A glutamate juts from a helix of the target, its negative charge set among leucines, alanines and a valine. This mix of charged and oily surface belongs to a DC-UbP/UBTD2 N-terminal domain-containing protein from Selenastraceae, possibly shown here as just one domain. The binder is a nanobody.

Target sequence: MGCFQSKEEAAPGARPRGGKQEQEVAQIRKAVWKADQPLTAAELKRRRDEFWDTQPYYGGSKEIWDVLKAAVASEPALAKVLLEAAEVKVVRHDMSVSYDSRGFRYELPQFVLADPTNLLP

Starting nanobody: EVQLVESGGGLVQPGGSLRLSCAASGFTVGSYLMSWVRQAPGKGLEWVSYIRKNSNKTNYADSVKGRFTISRDNSKNTLYLQMNSLRAEDTASYYCARLSLSGGIRFVWGQGTLVTVSS

Predicted complex (target, then binder):
């Protein structure tokens, strides 16, 4: 209890209730995709976890991958802060392509950006 | 122990000015990215400004550019937000935050200081 002075958070996964202002301003297009085979939520989560866990081994910076993971899970206002603080340039409205300050290109597949249209209950 | 204590909030009329302070202890403000974040009543968090570690590079939300200035004084270990030309929509609790990207994304927040802009 006394260890939470200054409200330290272990991860910025908490979502503020920021509304949809970033969606309207940025003209964000929600990714729309259909899985080749219908997926359960558990299967989708497992695929997403595997993606995020393995991408840093293939290139880029682990810190930037962590920022991207947090940004896609955050309300637009917090996502903007994270991306700007890390100097990440998002070049597609759906966040599918980003560059870090060193020029490394980060690609996010549709399955981490949005649920598929044929997600099983 | 890491602490951030905001102060300087209060009631001010539209067009007025306030200077917020964030006194830090347990770490050096110059060694971290520091930011101001606000939360209007019944609304979510809105990023206001940041100042990068080891430099004076700054950034601002569009809603406050030209009116607000973030700064820090490393000798006093204090972060500041100078707010000019205040508007009713600037009414919010203002929080000082330390951001670290090493070892995952970590925030340390103060308890906030309330700014009310009203006639």
């Amino acid at each position: 209890m006394g260890c939470f002075q200054s409200k330290e958070e272990a991860a910025p996964g908490a979502r503020p209730r920021g509304g949809k202002q970033e969606q309207e301003v940025a003209q964000i297009r929600k990714a729309v995709w259909k899985a080749d085979q219908p997926l359960t939520a558990a299967e989708l989560k497992r695929r997403r976890d595997e993606f995020w866990d393995t991408q840093p081994y293939y290139g880029g910076s682990k810190e930037i991958w962590d920022v991207l993971k947090a940004a896609v899970a955050s309300e637009p206002a917090l996502a903007k802060v994270l991306l700007e603080a890390a100097e990440v340039k998002v070049v597609r409205h759906d966040m599918s392509v980003s560059y870090d300050s060193r020029g490394f290109r980060y690609e996010l597949p549709q399955f981490v950006l949005a649920d598929p249209t044929n997600l099983l209950p | 122990e890491v602490q951030l204590v905001e102060s300087g909030g209060g009631l001010v009329q539209p067009g007025g000015s306030l200077r917020l302070s964030c006194a830090a202890s347990g770490f050096t403000v110059g060694s971290y990215l520091m930011s101001w974040v606000r939360q209007a009543p019944g609304k979510g968090l809105e990023w206001v400004s940041y100042i990068r570690k080891n430099s004076n590079k700054t950034n601002y939300a569009d809603s406050v550019k030209g009116r607000f200035t973030i700064s820090r004084d490393n000798s006093k270990n204090t972060l500041y937000l100078q707010m000019n030309s205040l508007r009713a929509e600037d009414t919010a609790s203002y929080y000082c935050a330390r951001l670290s990207l090493s070892g995952g994304i970590r925030f340390v927040w103060g308890q906030g200081t309330l700014v009310t802009v009203s006639s």

All structures and rankings here are computed, and no affinity has been measured. Residues are numbered sequentially along each chain, without an antibody numbering scheme.

At the start, the binder's Leu33 in CDR1 touches target Ala85. In CDR2, Tyr50 lies against target Glu84 and Arg52 forms a salt bridge with target Glu87. CDR3 covers the target's Val67, Leu78, Leu82 and Ala86. Each design mutates the reference, meaning the best nanobody so far, and is compared with it.

## Design 1: I105S

What happens when I105S puts a small polar residue in CDR3?

Prediction: The design ranks worse. Ile105 rests against target Val67 and Leu82, whereas the serine variant has no reliable pose. Serine probably offers too little hydrocarbon to cover this patch.

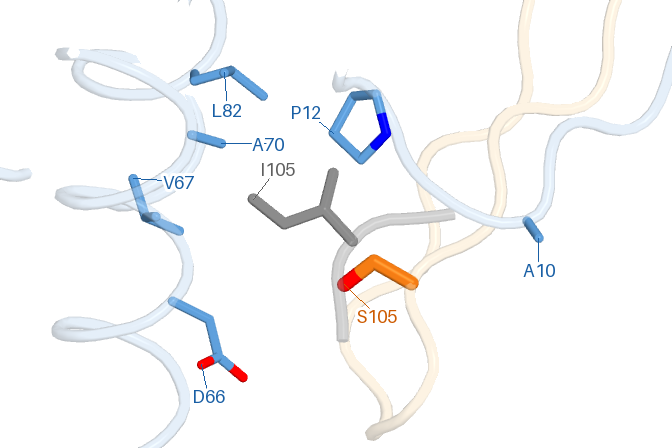
I105S near target Val67 and Leu82, with the old side chain gray, the new one orange and target residues blue. Dashes in these pictures mark polar contacts in a single prediction; the discussion ignores those that don't recur across predictions.

## Design 2: F107Y

How does F107Y, which adds a hydroxyl to a CDR3 ring, compare?

Prediction: It is predicted to weaken binding. Phe107 lies against target Leu78 and Leu82, and its backbone hydrogen-bonds to target Glu9. Tyrosine leaves the pose uncertain, perhaps because its hydroxyl sheds water without finding a partner among the leucines.

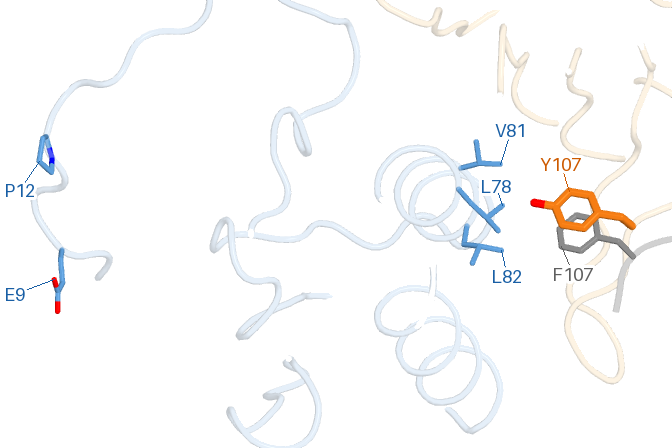
F107Y beside target Leu78, Val81 and Leu82.

## Design 3: L99V

What comes of shortening a CDR3 side chain with L99V?

Prediction: The design is predicted to bind more tightly and becomes the reference. Leu99 only grazes target Ala85, while Val99 settles against Val81 in a shifted pose. The binder's Trp47 now reaches target Lys80, and Arg52 hydrogen-bonds to the Glu84 backbone, though Leu45 loses target Pro16 and Leu101 loses Val67. The shorter side chain may let the helix seat better.

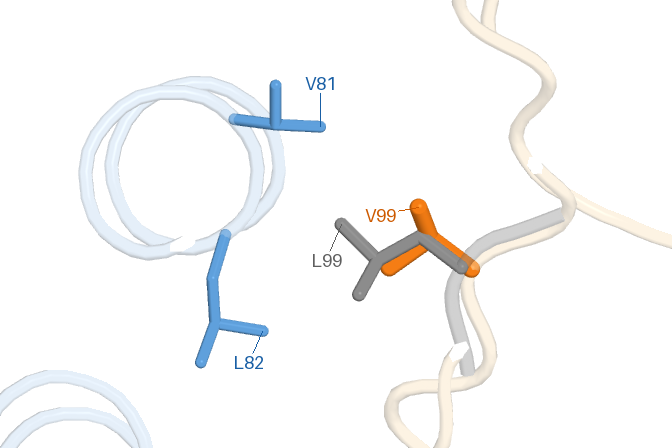
L99V beside target Val81 and Leu82.

## Design 4: S35R+V99I

What does S35R+V99I do by enlarging residues in CDR1 and CDR3?

Prediction: It ranks much worse. Ser35 and Val99 both touch target Val81, and the variant cannot be placed with confidence. Crowding or a buried arginine charge could be responsible, but the mutations cannot be judged separately.

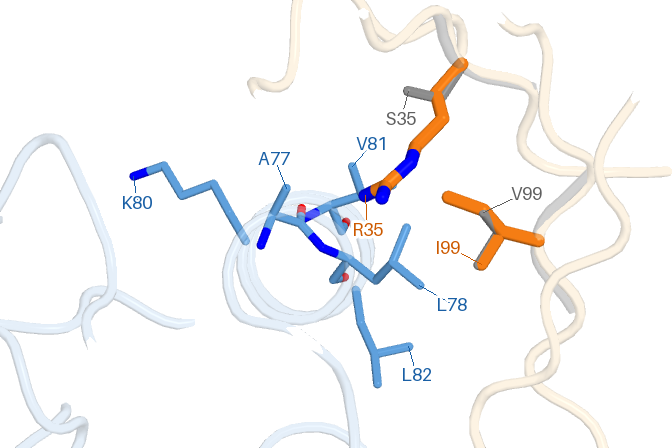
S35R+V99I near target Lys80, Val81 and Leu82.

## Design 5: R52E

How does the charge reversal R52E in CDR2 fare?

Prediction: It is predicted to impair binding severely. Arg52 forms a salt bridge with target Glu87 and hydrogen-bonds to the backbone of Glu84 and Ala85. No dependable pose emerges with glutamate, which cannot donate those bonds and is likely repelled by the acidic surface.

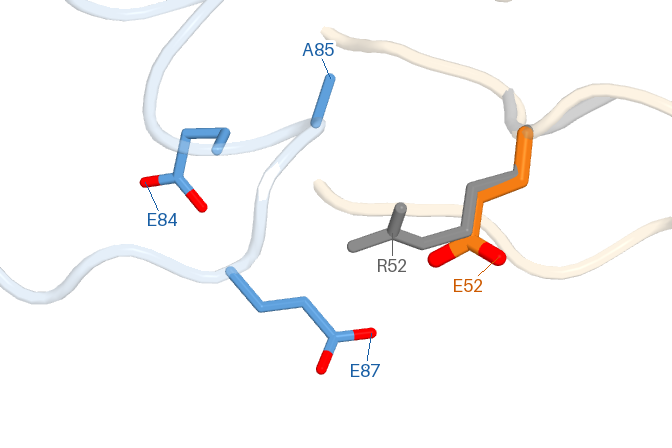
R52E beside target Glu84, Ala85 and Glu87.

## Design 6: N59F+I105F

What follows when N59F+I105F adds aromatic rings to CDR2 and CDR3?

Prediction: The design is predicted to bind far more weakly. Asn59 merely brushes target Glu84, while Ile105 fits against Val67, Ala70 and Leu82. The variant's pose is unresolved. A ring may be too bulky at 105, although either mutation could cause the loss.

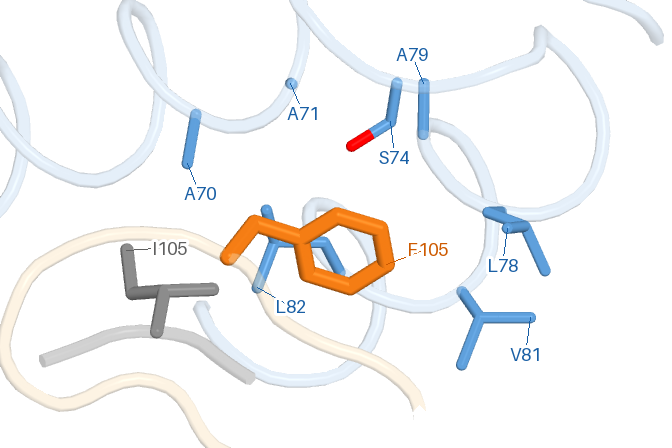
I105F near target Ala70, Leu78 and Leu82.

## Design 7: F107L

What is the effect of F107L, an aliphatic side chain in place of a ring?

Prediction: The ranking is about the same, so the reference stays. Leu107 meets target Leu78 and Leu82 just as phenylalanine does. Elsewhere, the binder's Arg52 gains a salt bridge with target Glu84, and Val99 reaches Ala85. Position 107 appears to need nonpolar surface but not necessarily a ring.

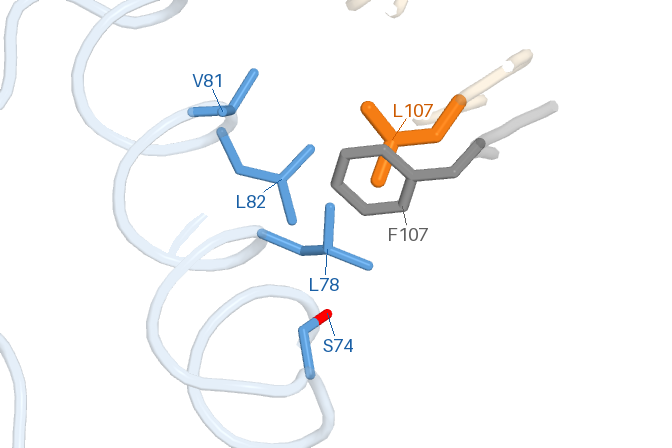
F107L beside target Leu78, Val81 and Leu82.

## Design 8: L33I

How does L33I, which moves a side-chain branch in CDR1, turn out?

Prediction: This design ranks worse. Both residues touch target Ala85, so the contacts do not explain the drop. The pose shifts, possibly because branching next to the backbone alters the fit.

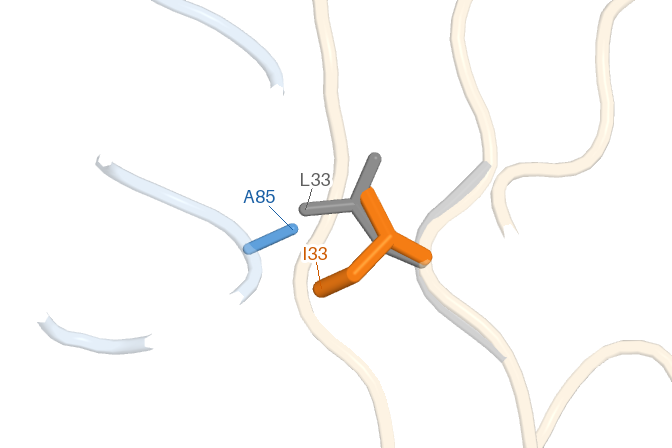
L33I beside target Ala85.

## Design 9: L101F

What does a larger hydrophobic residue do in CDR3, as in L101F?

Prediction: It is predicted to bind more weakly. Leu101 nestles among target Leu82, Ala85 and Ala86, and phenylalanine yields no trustworthy pose. The rigid ring may fit this spot poorly.

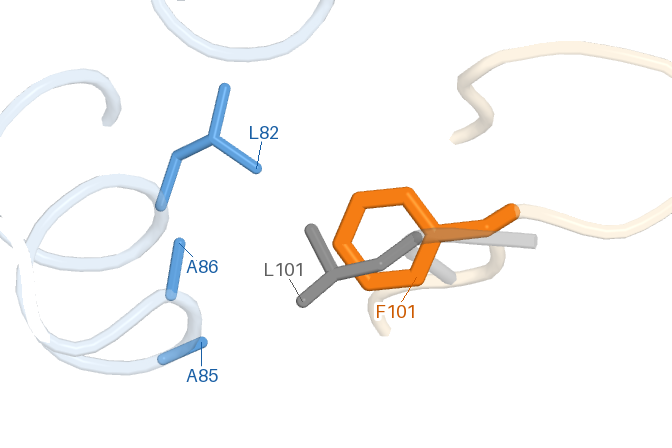
L101F near target Leu82, Ala85 and Ala86.

## Design 10: L101S

And how does L101S, small and polar at the same position, compare?

Prediction: It is predicted to weaken binding sharply. The pose is again uncertain, and serine would leave target Leu82, Ala85 and Ala86 poorly covered. Taken with the phenylalanine result, this suggests that both hydrophobicity and shape matter here.

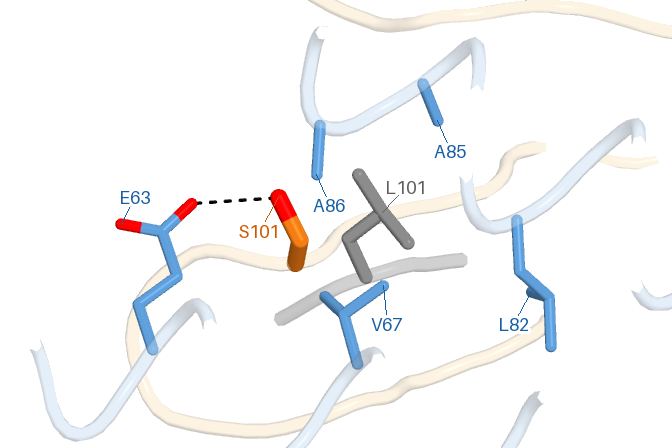
L101S near target Val67, Leu82, Ala85 and Ala86.

## Design 11: I105V

What happens when I105V trims one carbon from this CDR3 residue?

Prediction: Predicted binding is essentially unchanged, and the reference keeps Ile105. Valine preserves the contacts with target Val67, Ala70 and Leu82. Unlike serine, it seems to retain enough nonpolar surface for the patch.

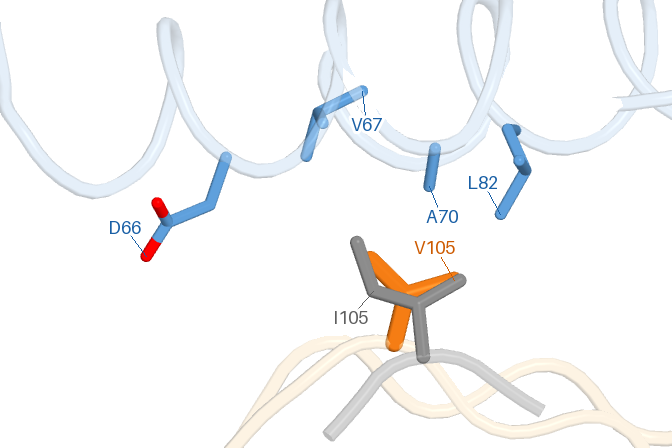
I105V beside target Val67, Ala70 and Leu82.

## Design 12: F107W

Where does F107W, with its larger ring system, rank?

Prediction: It ranks better and becomes the reference, carrying L99V with it. Trp107 keeps target Leu78 and Leu82 and also reaches Val81, so broader coverage of the helix plausibly helps. The binder's Leu33 gains target Glu84, and Leu45 gains Leu78. Arg52 stops resting against Glu87 and forms a salt bridge with Glu84.

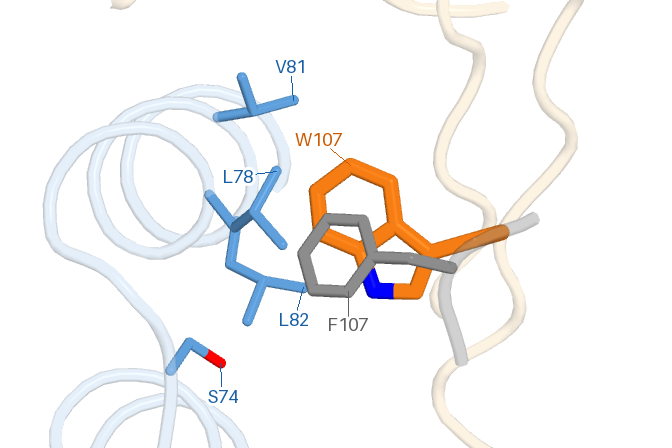
F107W beside target Leu78, Val81 and Leu82.

## Design 13: Y50F

What comes of removing a hydroxyl from CDR2 with Y50F?

Prediction: The design ranks far worse. Tyr50 both leans on target Glu84 and hydrogen-bonds to it. Phenylalanine keeps the ring but gives no settled pose, which points to the hydrogen bond as an important anchor.

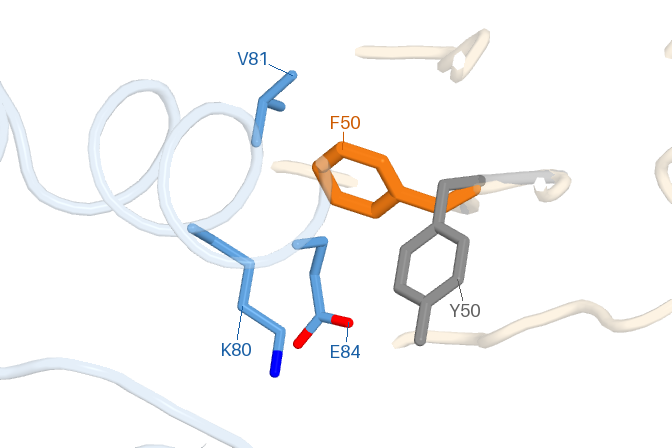
Y50F near target Lys80, Val81 and Glu84.

## Design 14: S100T

How does S100T, an extra methyl group in CDR3, affect the design?

Prediction: It ranks about level with the reference and is not kept. Neither residue touches the target consistently, so the methyl probably has little to act on.

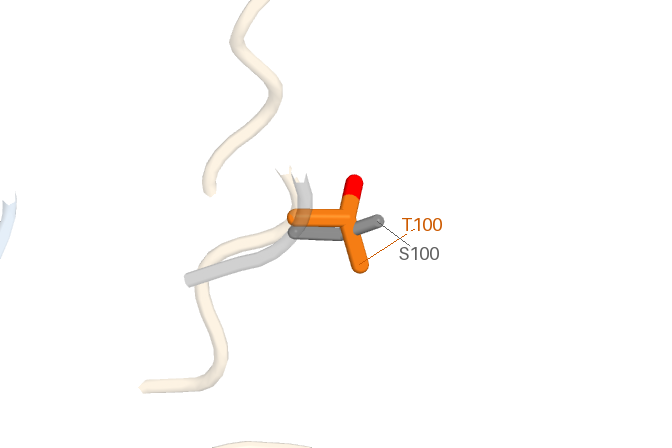
S100T, with no target residue close enough to be drawn.

## Design 15: R52Y

What follows when R52Y swaps a charged CDR2 residue for an aromatic one?

Prediction: The variant is predicted to bind much more weakly. Arg52 pairs with target Glu84 in the reference, and tyrosine leaves the placement in doubt. It can donate a hydrogen bond but, like glutamate, lacks the positive charge this acidic spot appears to favor.

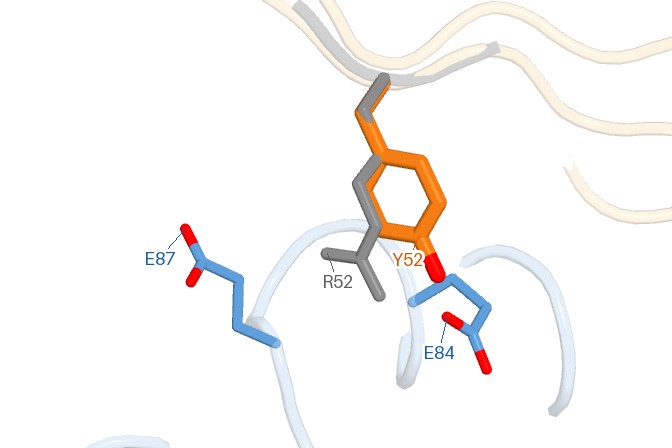
R52Y near target Glu84 and Glu87.

## Design 16: V99F+I105H

What do the two CDR3 rings introduced by V99F+I105H do?

Prediction: Together they are predicted to impair binding greatly. Position 99 trades target Val81 for Ala70 and Leu82, while His105 has no lasting contact in place of isoleucine's Val67 and Leu82. In the shifted pose, the binder's Tyr50 meets target Val81 and Ala85 but loses its hydrogen bond to Glu84. Leu33 and Leu45 also lose contacts, and Trp107 hydrogen-bonds to target Ser74. The new contacts apparently fail to replace the old, though neither mutation can be singled out.

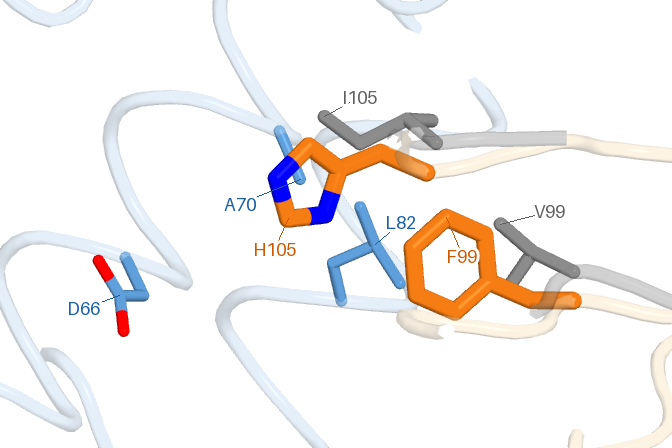
V99F+I105H near target Asp66, Ala70 and Leu82.

## Design 17: Y50L

How does Y50L, a purely aliphatic choice in CDR2, fare?

Prediction: It ranks much worse, and no convincing pose is found. Leucine supplies neither the ring that lies against target Glu84 nor the hydroxyl that bonds to it, consistent with the phenylalanine result.

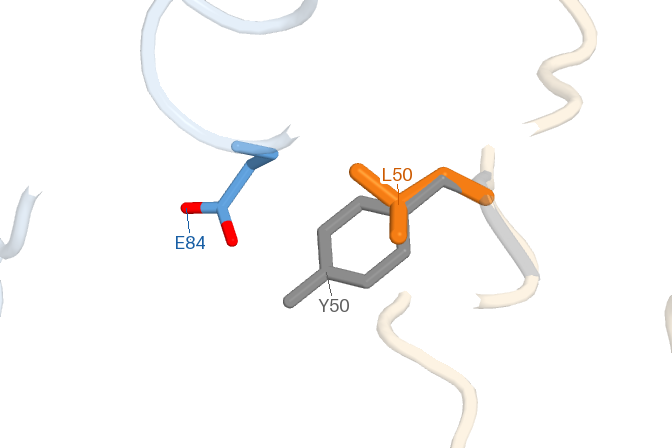
Y50L beside target Glu84.

## Design 18: Y50R

What about a positive charge at that position, with Y50R?

Prediction: This is predicted to weaken binding greatly. Arginine could in principle replace tyrosine's hydrogen bond to target Glu84 with a salt bridge, yet the pose is unreliable. The site seems to need tyrosine's geometry, and nearby target Lys80 and binder Arg52 may disfavor another positive charge.

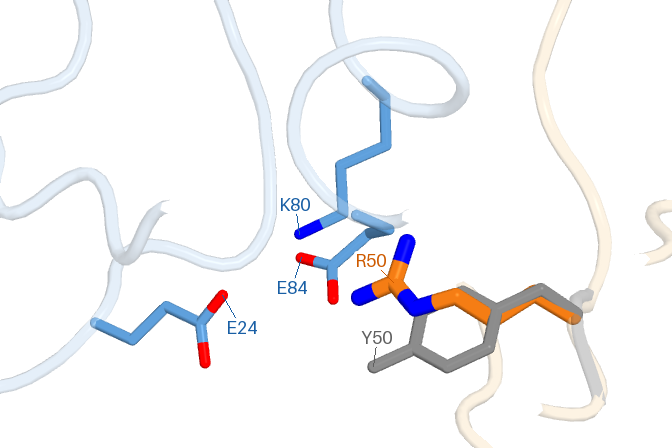
Y50R near target Lys80 and Glu84.

## Design 19: V29L+L33F

What happens when V29L+L33F enlarges two hydrophobic residues in CDR1?

Prediction: The pair is predicted to strengthen binding greatly and becomes the reference. Phe33 keeps leucine's contacts with target Glu84 and Ala85 and adds Val81. The pose shifts, and the binder's Arg52 again rests against target Glu87. Position 29 makes no persistent contact before or after. The ring's wider reach is a plausible cause, but Leu29 could help by shaping the loop, and neither mutation is tested alone.

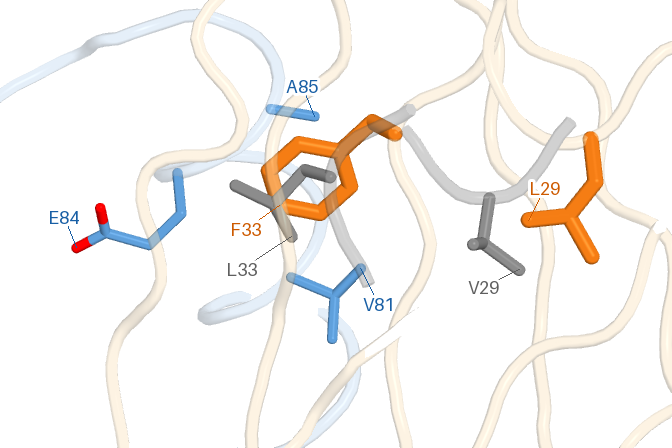
V29L+L33F with target Val81, Glu84 and Ala85.

## What the predictions favor

The best design overall carries V29L+L33F+L99V+F107W. It ranks far better than the starting nanobody, and its interface is predicted with confidence.

Final nanobody: EVQLVESGGGLVQPGGSLRLSCAASGFTLGSYFMSWVRQAPGKGLEWVSYIRKNSNKTNYADSVKGRFTISRDNSKNTLYLQMNSLRAEDTASYYCARVSLSGGIRWVWGQGTLVTVSS

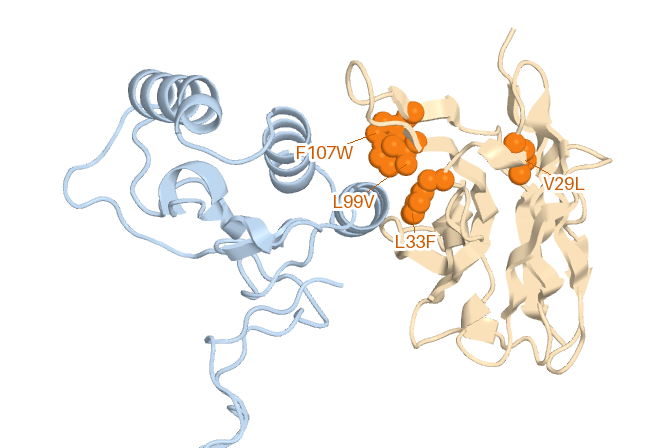
The whole final complex, with the target pale blue, the binder pale orange and the side chains that differ from the start as orange spheres.

The predictions favor close hydrophobic coverage of the target's helices. Tryptophan at binder position 107 spans target Leu78, Val81 and Leu82. Leucine at 101 covers Val67, Ala85 and Ala86, and isoleucine or valine at 105 meets Val67 and Leu82. Compact valine is preferred to leucine at 99. Phe33, favored together with Leu29, lies across target Val81, Glu84 and Ala85. The binder's Ser35 and framework residues Leu45, Trp47 and Trp109 complete the surface.

At the acidic edge, the predictions favor Tyr50 for its hydrogen bond to target Glu84, and Arg52 for its salt bridge to the same residue. Every replacement tried at either position ranks far worse.

They also disfavor serine at 101 or 105, phenylalanine at 101, tyrosine at 107 and isoleucine at 33. Bulkier residues at 35, 59, 99 and 105 rank poorly too, though only tested in pairs. Added size is favored where it extends coverage of the helix while Tyr50 and Arg52 keep hold of target Glu84.